# Shaping a minibinder around a tyrosine on a relaxase domain

A tyrosine sits in a helix of the target, a relaxase/mobilization nuclease domain-containing protein from Negativicutes, with a largely hydrophobic surface running alongside it. A 63-residue minibinder was modelled against this site. All structures and binding effects described here were computed, and none was measured.

Target sequence: MAIFKIEPHEQYTLKGMLDYISDATVHDNQILFTDALYAINTNPLYDMMIIKLLNCKTAGVQYKQITLSLNEEESERQTDFICLCQEAAWLLYNYTHCQIAYAVHGNTDNLHTHFILNSVSYLDGHKLHLGWQDTAYLKGKINALLQRYNFSLIVSKEYISR

Starting binder: MKYKLKKDKNGLYSEKDILEVFKELKKNFPDKSNSFIAVKVKEFLHNQDVPFEFIIEQLKKKF

The tyrosine was target Y46, followed along the helical face by M49, I50, L53 and L54, with L14 and K15 on another helix. Mutations always refer to the binder. Each candidate was built on, and compared with, the best design up to that point, called the parent sequence.

## Helix 1 and the loop before it

The first candidate, F22M, replaced a phenylalanine in binder helix 1 that rested against target L53. It was predicted to bind far less avidly than the parent sequence, and no reliable arrangement of the complex emerged. Methionine is hydrophobic too, but its flexible chain probably made a poor substitute for a broad, rigid ring.

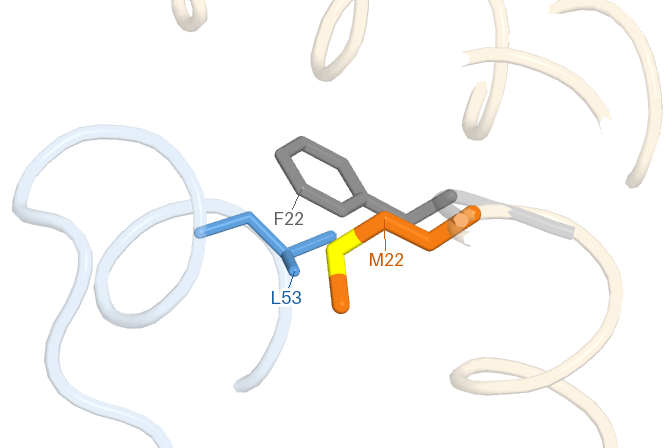
F22M laid onto the parent's pose beside target L53, with the old side chain gray, the new one orange and target residues blue. The close-ups each come from a single predicted structure, whose polar contacts are dashed; the description keeps to bonds found in a majority of the models.

E15V changed a helix 1 glutamate that hydrogen-bonded to the backbone of target L14 and K15 and lay against target K15, L45 and M49. The mutation greatly loosened predicted binding, leaving the binder's position uncertain. A carboxylate can accept hydrogen bonds from exposed backbone amides, which valine's short hydrocarbon side chain cannot do.

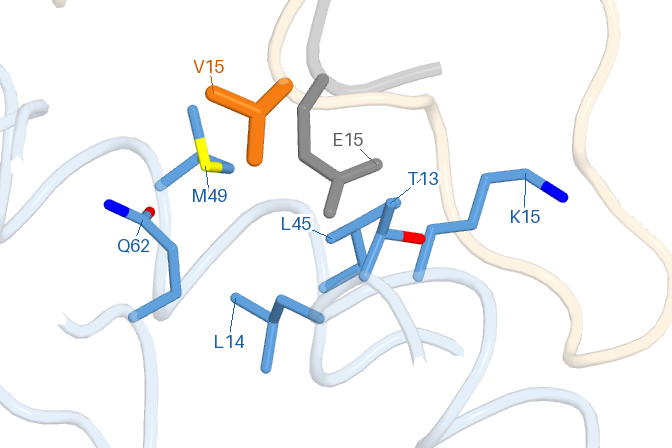
E15V laid onto the parent's pose, near target L14, K15, L45 and M49.

L12E put an acid in place of a loop leucine that touched target N43 and Y46. Afterwards the binder was expected to hold on much more loosely, and it had no dependable placement. The likely cost was trading nonpolar contact with the tyrosine for a charge that prefers water.

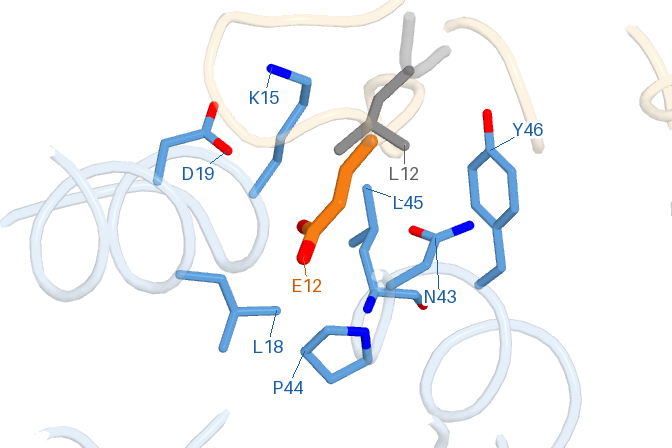
L12E laid onto the parent's pose, near target K15, D19, N43 and Y46.

D8Q/S14P altered the same loop. Binder D8 formed a salt bridge with target K15, though it also lay near the like charge of target D19, while binder S14 only grazed target K15. The variant was predicted to lose a great deal of affinity and could not be docked convincingly. Either the missing charge or proline's constraint on the backbone could have been responsible.

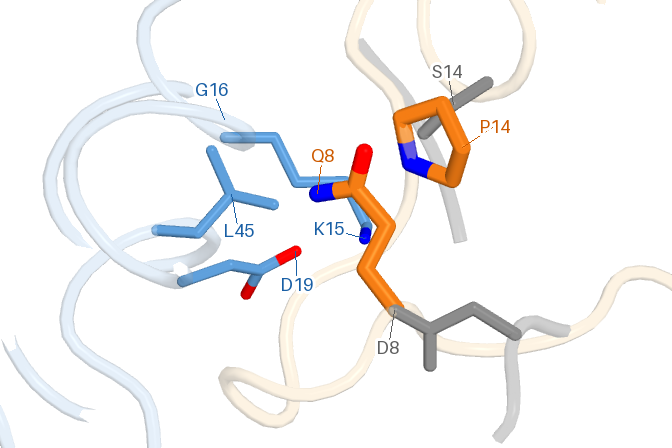
D8Q/S14P laid onto the parent's pose, near target K15, D19 and L45.

E15Y exchanged the glutamate bonded to the target backbone for a large aromatic residue. The model indicated severely impaired binding, with no well-defined complex. Tyrosine can form hydrogen bonds, but its neutral hydroxyl and bulky ring apparently could not reproduce the carboxylate's fit.

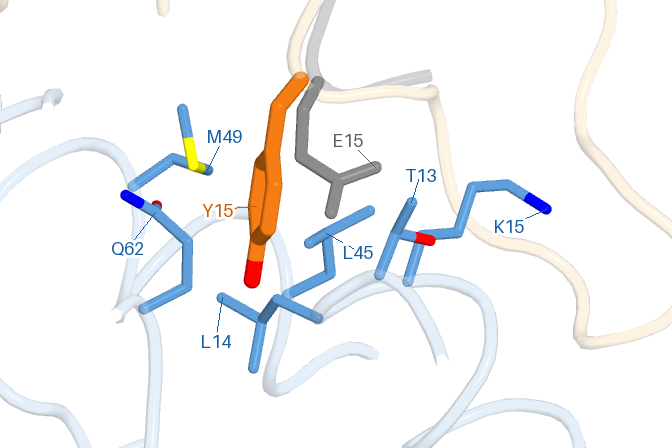
E15Y laid onto the parent's pose, near target L14, K15, L45 and M49.

## Across the target's hydrophobic face

S35E/V41Y/L45I changed binder helix 2, where S35 brushed target L54, V41 sat against target I50 and L53, and L45 met target Y46. This binder was expected to bind far less avidly than the parent sequence, and its position was unresolved. Tyrosine may have crowded the space that held valine, although the added acid and the reshaped leucine were also possible causes.

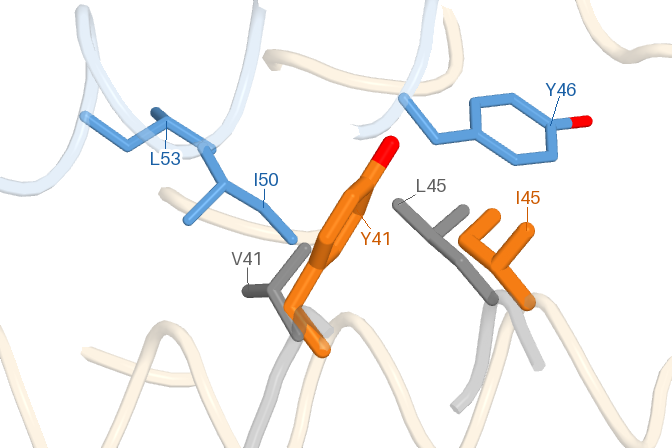
V41Y and L45I, shown with target Y46, I50 and L53.

Y13L/L19S/K42R spanned the loop and both contacting helices. The backbone of binder Y13 hydrogen-bonded to target Y46, binder L19 touched target M49 and T58, and binder K42 lay along target I50. Together the mutations sharply loosened computed binding, and no trustworthy pose remained. Serine removed hydrophobic bulk and leucine might have shifted the loop, but the effects could not be separated.

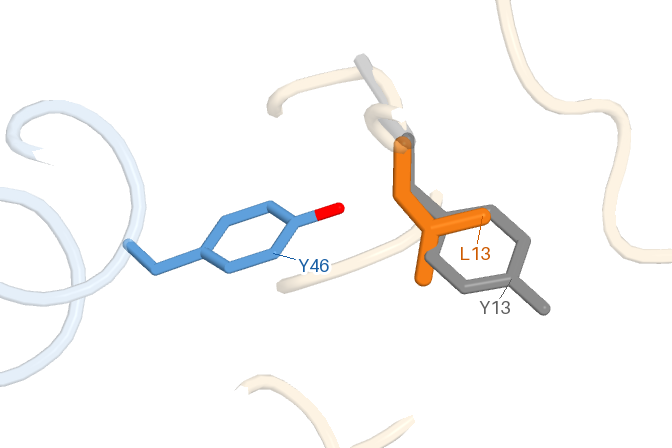
Y13L, shown with target Y46.

L12I/L19I swapped two leucines for their isomer, one beside target N43 and Y46, the other beside target M49 and T58. The binder was predicted to hold on more tightly and became the parent sequence. Both isoleucines kept those partners, and I12 also reached target K15. Branching closer to the backbone may have improved the fit while preserving hydrophobicity, though neither mutation was tried alone.

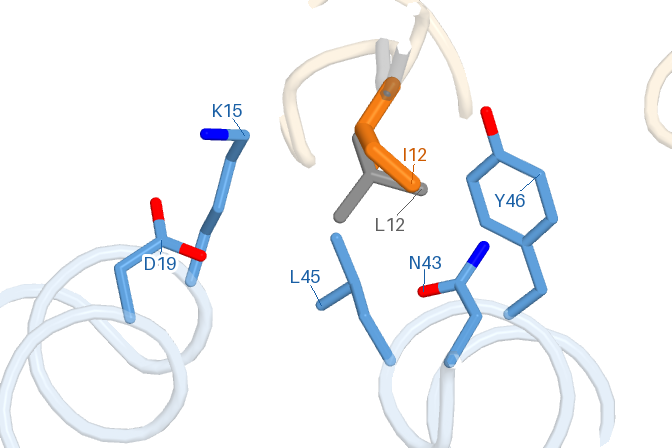
L12I, shown with target K15, N43, L45 and Y46.

## Around target K15, I50 and Y46

S14F/E15K enlarged the serine at the edge of target K15 and reversed the charge of the glutamate bonded to the backbone of target L14 and K15. A large loss of affinity was predicted, with no credible docking. Lysine cannot accept those hydrogen bonds and could be repelled by target K15; the phenylalanine's share was unknown.

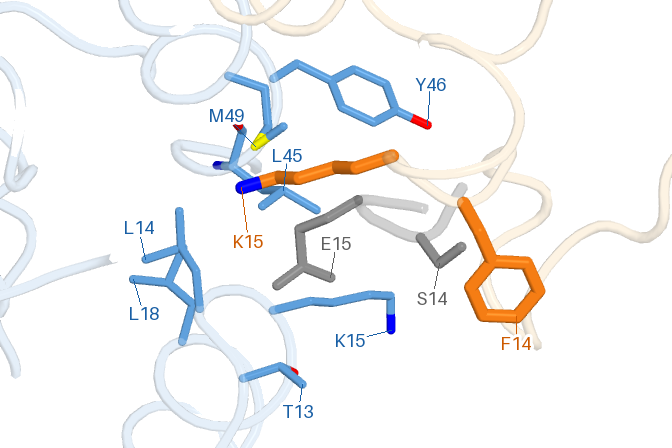
S14F/E15K laid onto the parent's pose, near target L14, K15, L45 and M49.

K42R was next made alone, changing the lysine that lay along target I50. Modelled binding was essentially unaltered, and the parent sequence stayed as it was. Arginine kept that contact, probably because both residues have a long nonpolar stem. This suggested that the loss with Y13L/L19S/K42R had come from its other mutations.

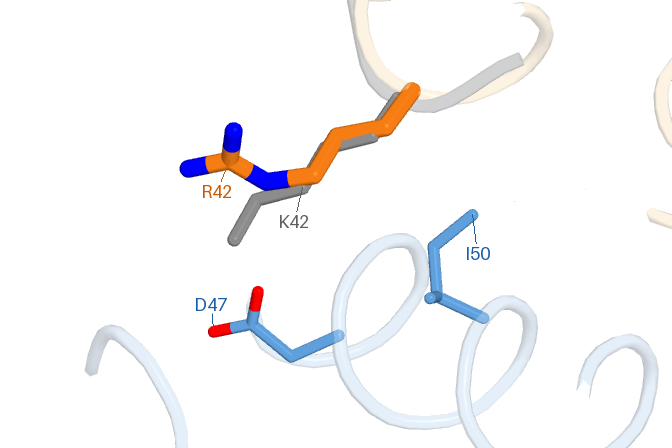
K42R, shown with target D47 and I50.

I12F/F22I put a ring where binder I12 met target K15, N43 and Y46, and removed the ring facing target L53. The candidate was expected to bind much less avidly, and no reliable complex formed in the model. Both positions stayed hydrophobic, so shape probably mattered at one or both.

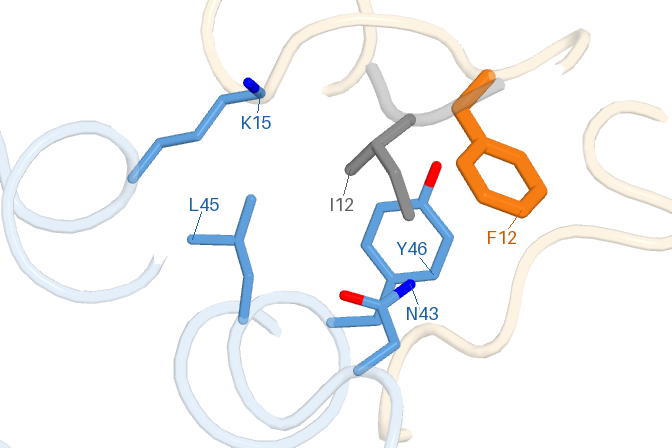
I12F laid onto the parent's pose, near target K15, N43, L45 and Y46.

I12L/E15Y/L45K restored the loop leucine, replaced the glutamate bonded to the target backbone, and put a charge in place of binder L45; positions 12 and 45 both touched target Y46. The combination greatly weakened predicted binding and left the pose in doubt. E15Y had already caused such a loss alone, so little could be learned about the others.

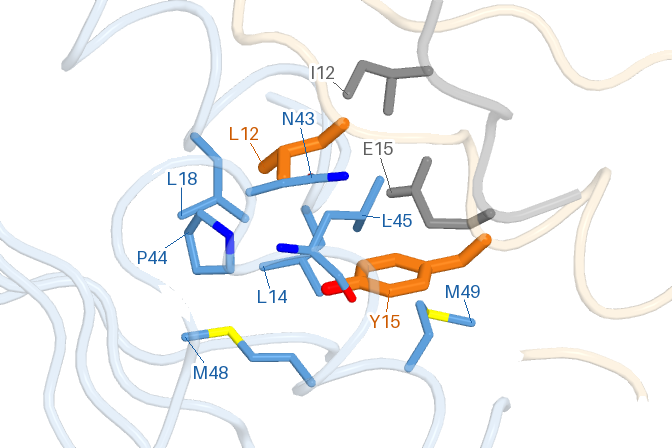
I12L and E15Y laid onto the parent's pose, near target L14, N43, L45 and M49.

## Along binder helix 1

F22Y added a hydroxyl to the ring resting on target L53. The binder was predicted to hold on about as tightly as the parent sequence, and the mutation was not carried forward. Tyrosine kept the contact, while binder N34 gained hydrogen bonds to the backbone of target L53 and L54 without evident net benefit. Set beside F22M, this pointed to a preference for an aromatic ring.

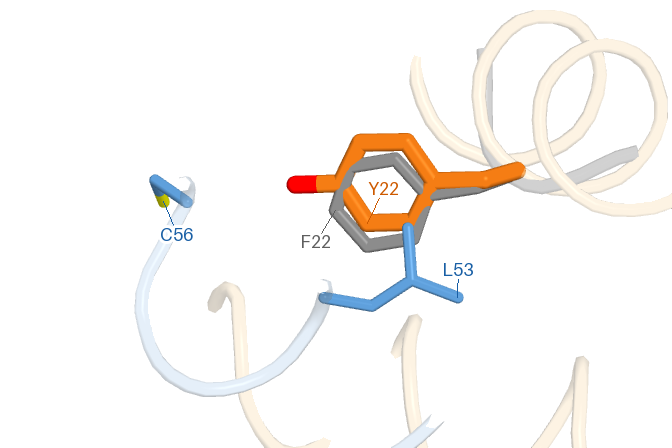
F22Y, shown with target L53 and C56.

E15Y was then tried alone in the parent sequence carrying both isoleucines, again replacing the glutamate at the backbone of target L14 and K15. The variant was predicted to lose much of its affinity and lacked a settled position. The isoleucines evidently could not compensate for this substitution.

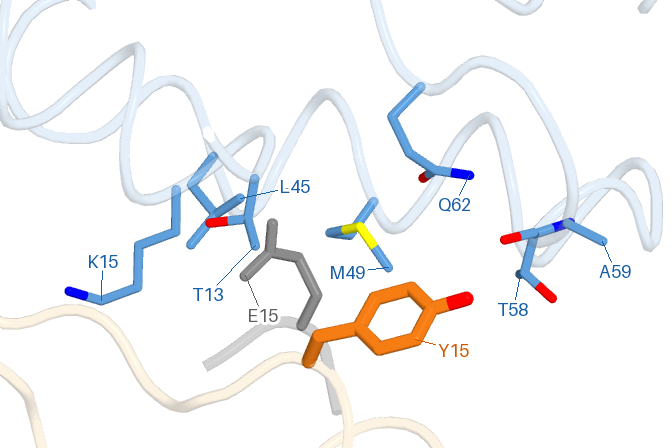
E15Y laid onto the parent's pose, near target K15, L45, M49 and T58.

E15M/I18Q replaced that glutamate along with binder I18, which nestled against target Y46 and M49. The model returned heavily impaired binding and no convincing pose. Methionine offered length without a carboxylate, and glutamine brought a polar amide onto a nonpolar patch; either could have hurt.

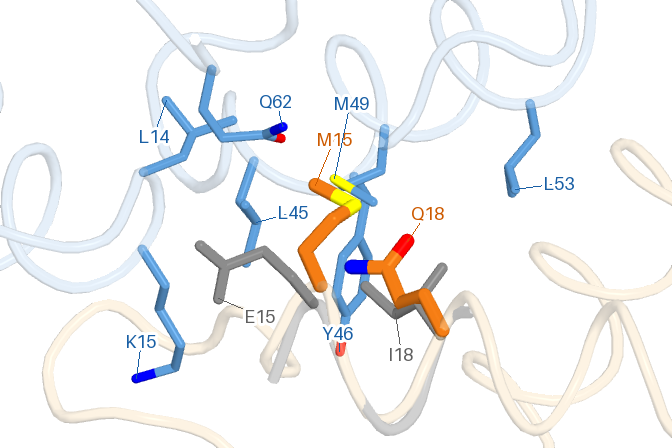
E15M/I18Q laid onto the parent's pose, near target L14, K15, Y46 and M49.

E15L/N34D paired another replacement of the backbone-bonded glutamate with an acid at binder N34, which touched the target's loop residue C56. This binder was expected to bind far less avidly, and could not be placed with certainty. The result fitted a need for the carboxylate at position 15 and left N34D's own effect unknown.

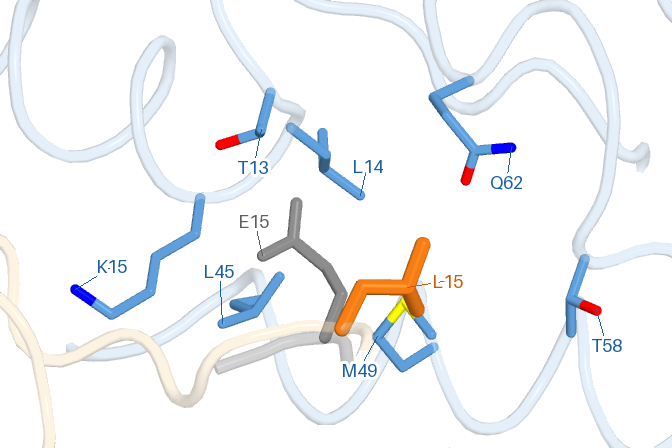
E15L laid onto the parent's pose, near target L14, K15, L45 and M49.

## Binder helix 2 and beyond

K42A/L45A trimmed the side chains that covered target I50 and Y46, respectively. The mutations loosened predicted binding drastically, and no dependable pose was found. Alanine suits a helix, but its methyl group was probably too short to reach the target from one or both positions.

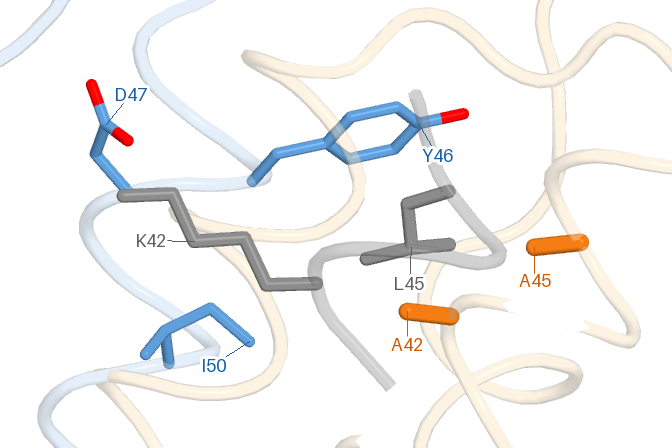
K42A/L45A, shown with target Y46, D47 and I50.

V39D placed an acid at a helix 2 valine that had no steady contact with the target. The binder was predicted to hold on more tightly, and this candidate became the parent sequence. The aspartate made no lasting contact either, so the contacts did not explain the gain. An effect on the binder's own fold or overall charge was possible.

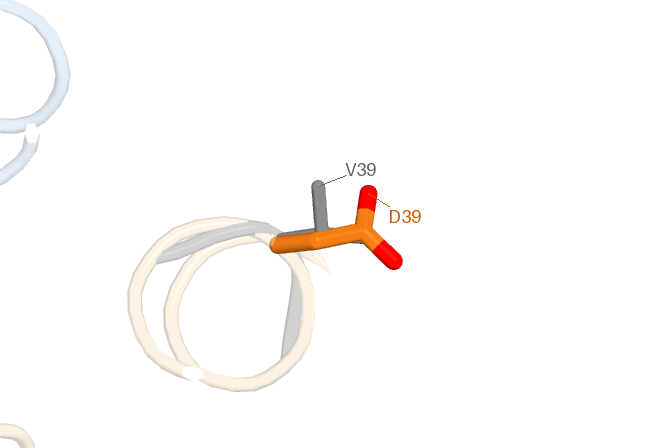
V39D, with no target residue close enough to be drawn.

H46Y/Q48P/I55H changed binder H46, which only skimmed target Y46, together with Q48 in the following loop and I55 in helix 3, neither in regular contact with the target. The variant was predicted to gain affinity and became the parent sequence. The new binder Y46 lay against target I40 and Y46 and hydrogen-bonded to target D47, while P48 and H55 still made no steady contact. A larger ring tipped with a hydroxyl plausibly suited this mixed surface, but H46Y was never isolated from the other two.

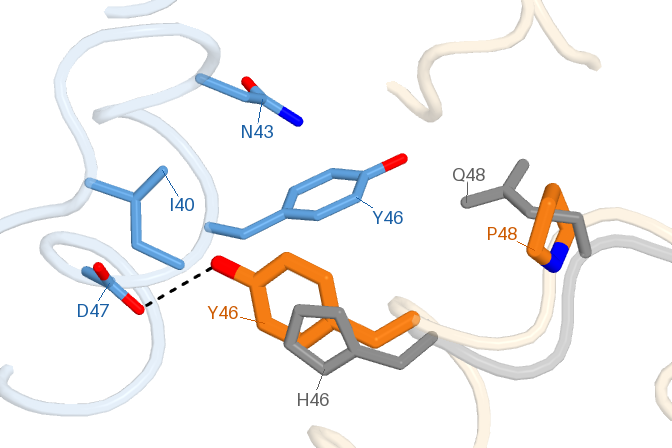
H46Y and Q48P, shown with target I40, N43, Y46 and D47.

## What this target wants from a binder

The best design overall carried L12I/L19I/V39D/H46Y/Q48P/I55H. It was predicted to bind far better than the starting binder, with a confidently modelled interface.

Final binder: MKYKLKKDKNGIYSEKDIIEVFKELKKNFPDKSNSFIADKVKEFLYNPDVPFEFHIEQLKKKF

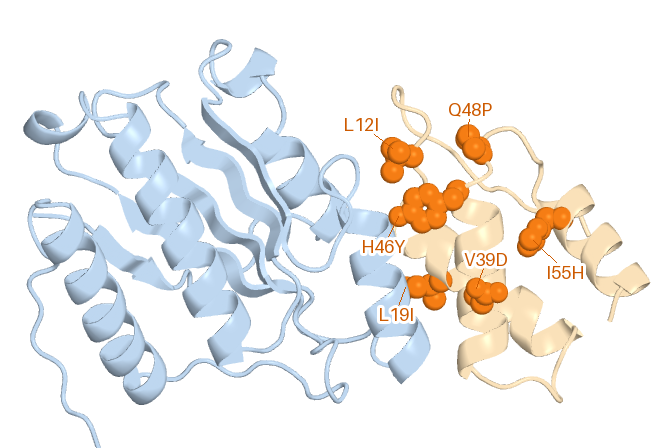
The final complex, with the target pale blue, the binder pale orange and the side chains that differ from the start as orange spheres.

The predictions favored a mostly hydrophobic interface with a few precisely placed polar groups. Target Y46 was enclosed by binder I12, Y13, I18, L45 and Y46, the last also reaching target I40 and D47. Farther along, binder I18 and I19 covered target M49, while binder A38 and V41 met target L54 and I50. Phenylalanine or tyrosine suited binder position 22 against target L53, and lysine or arginine suited position 42 against target I50.

Among the polar contacts, the clearest predicted preference was for binder E15 at the backbone of target L14 and K15, since every candidate that replaced it fared far worse. Binder D8 kept its salt bridge to target K15, although its importance was not tested alone. Aspartate was favored over valine at position 39, away from the contacts.

The predictions argued against replacing binder E15, putting an acid at position 12 or exchanging the ring at position 22 for methionine. Less certainly, because the evidence came from combined mutations, they disfavored polar residues at binder positions 18 and 19, extra bulk at 41, and shortening 42 and 45 together.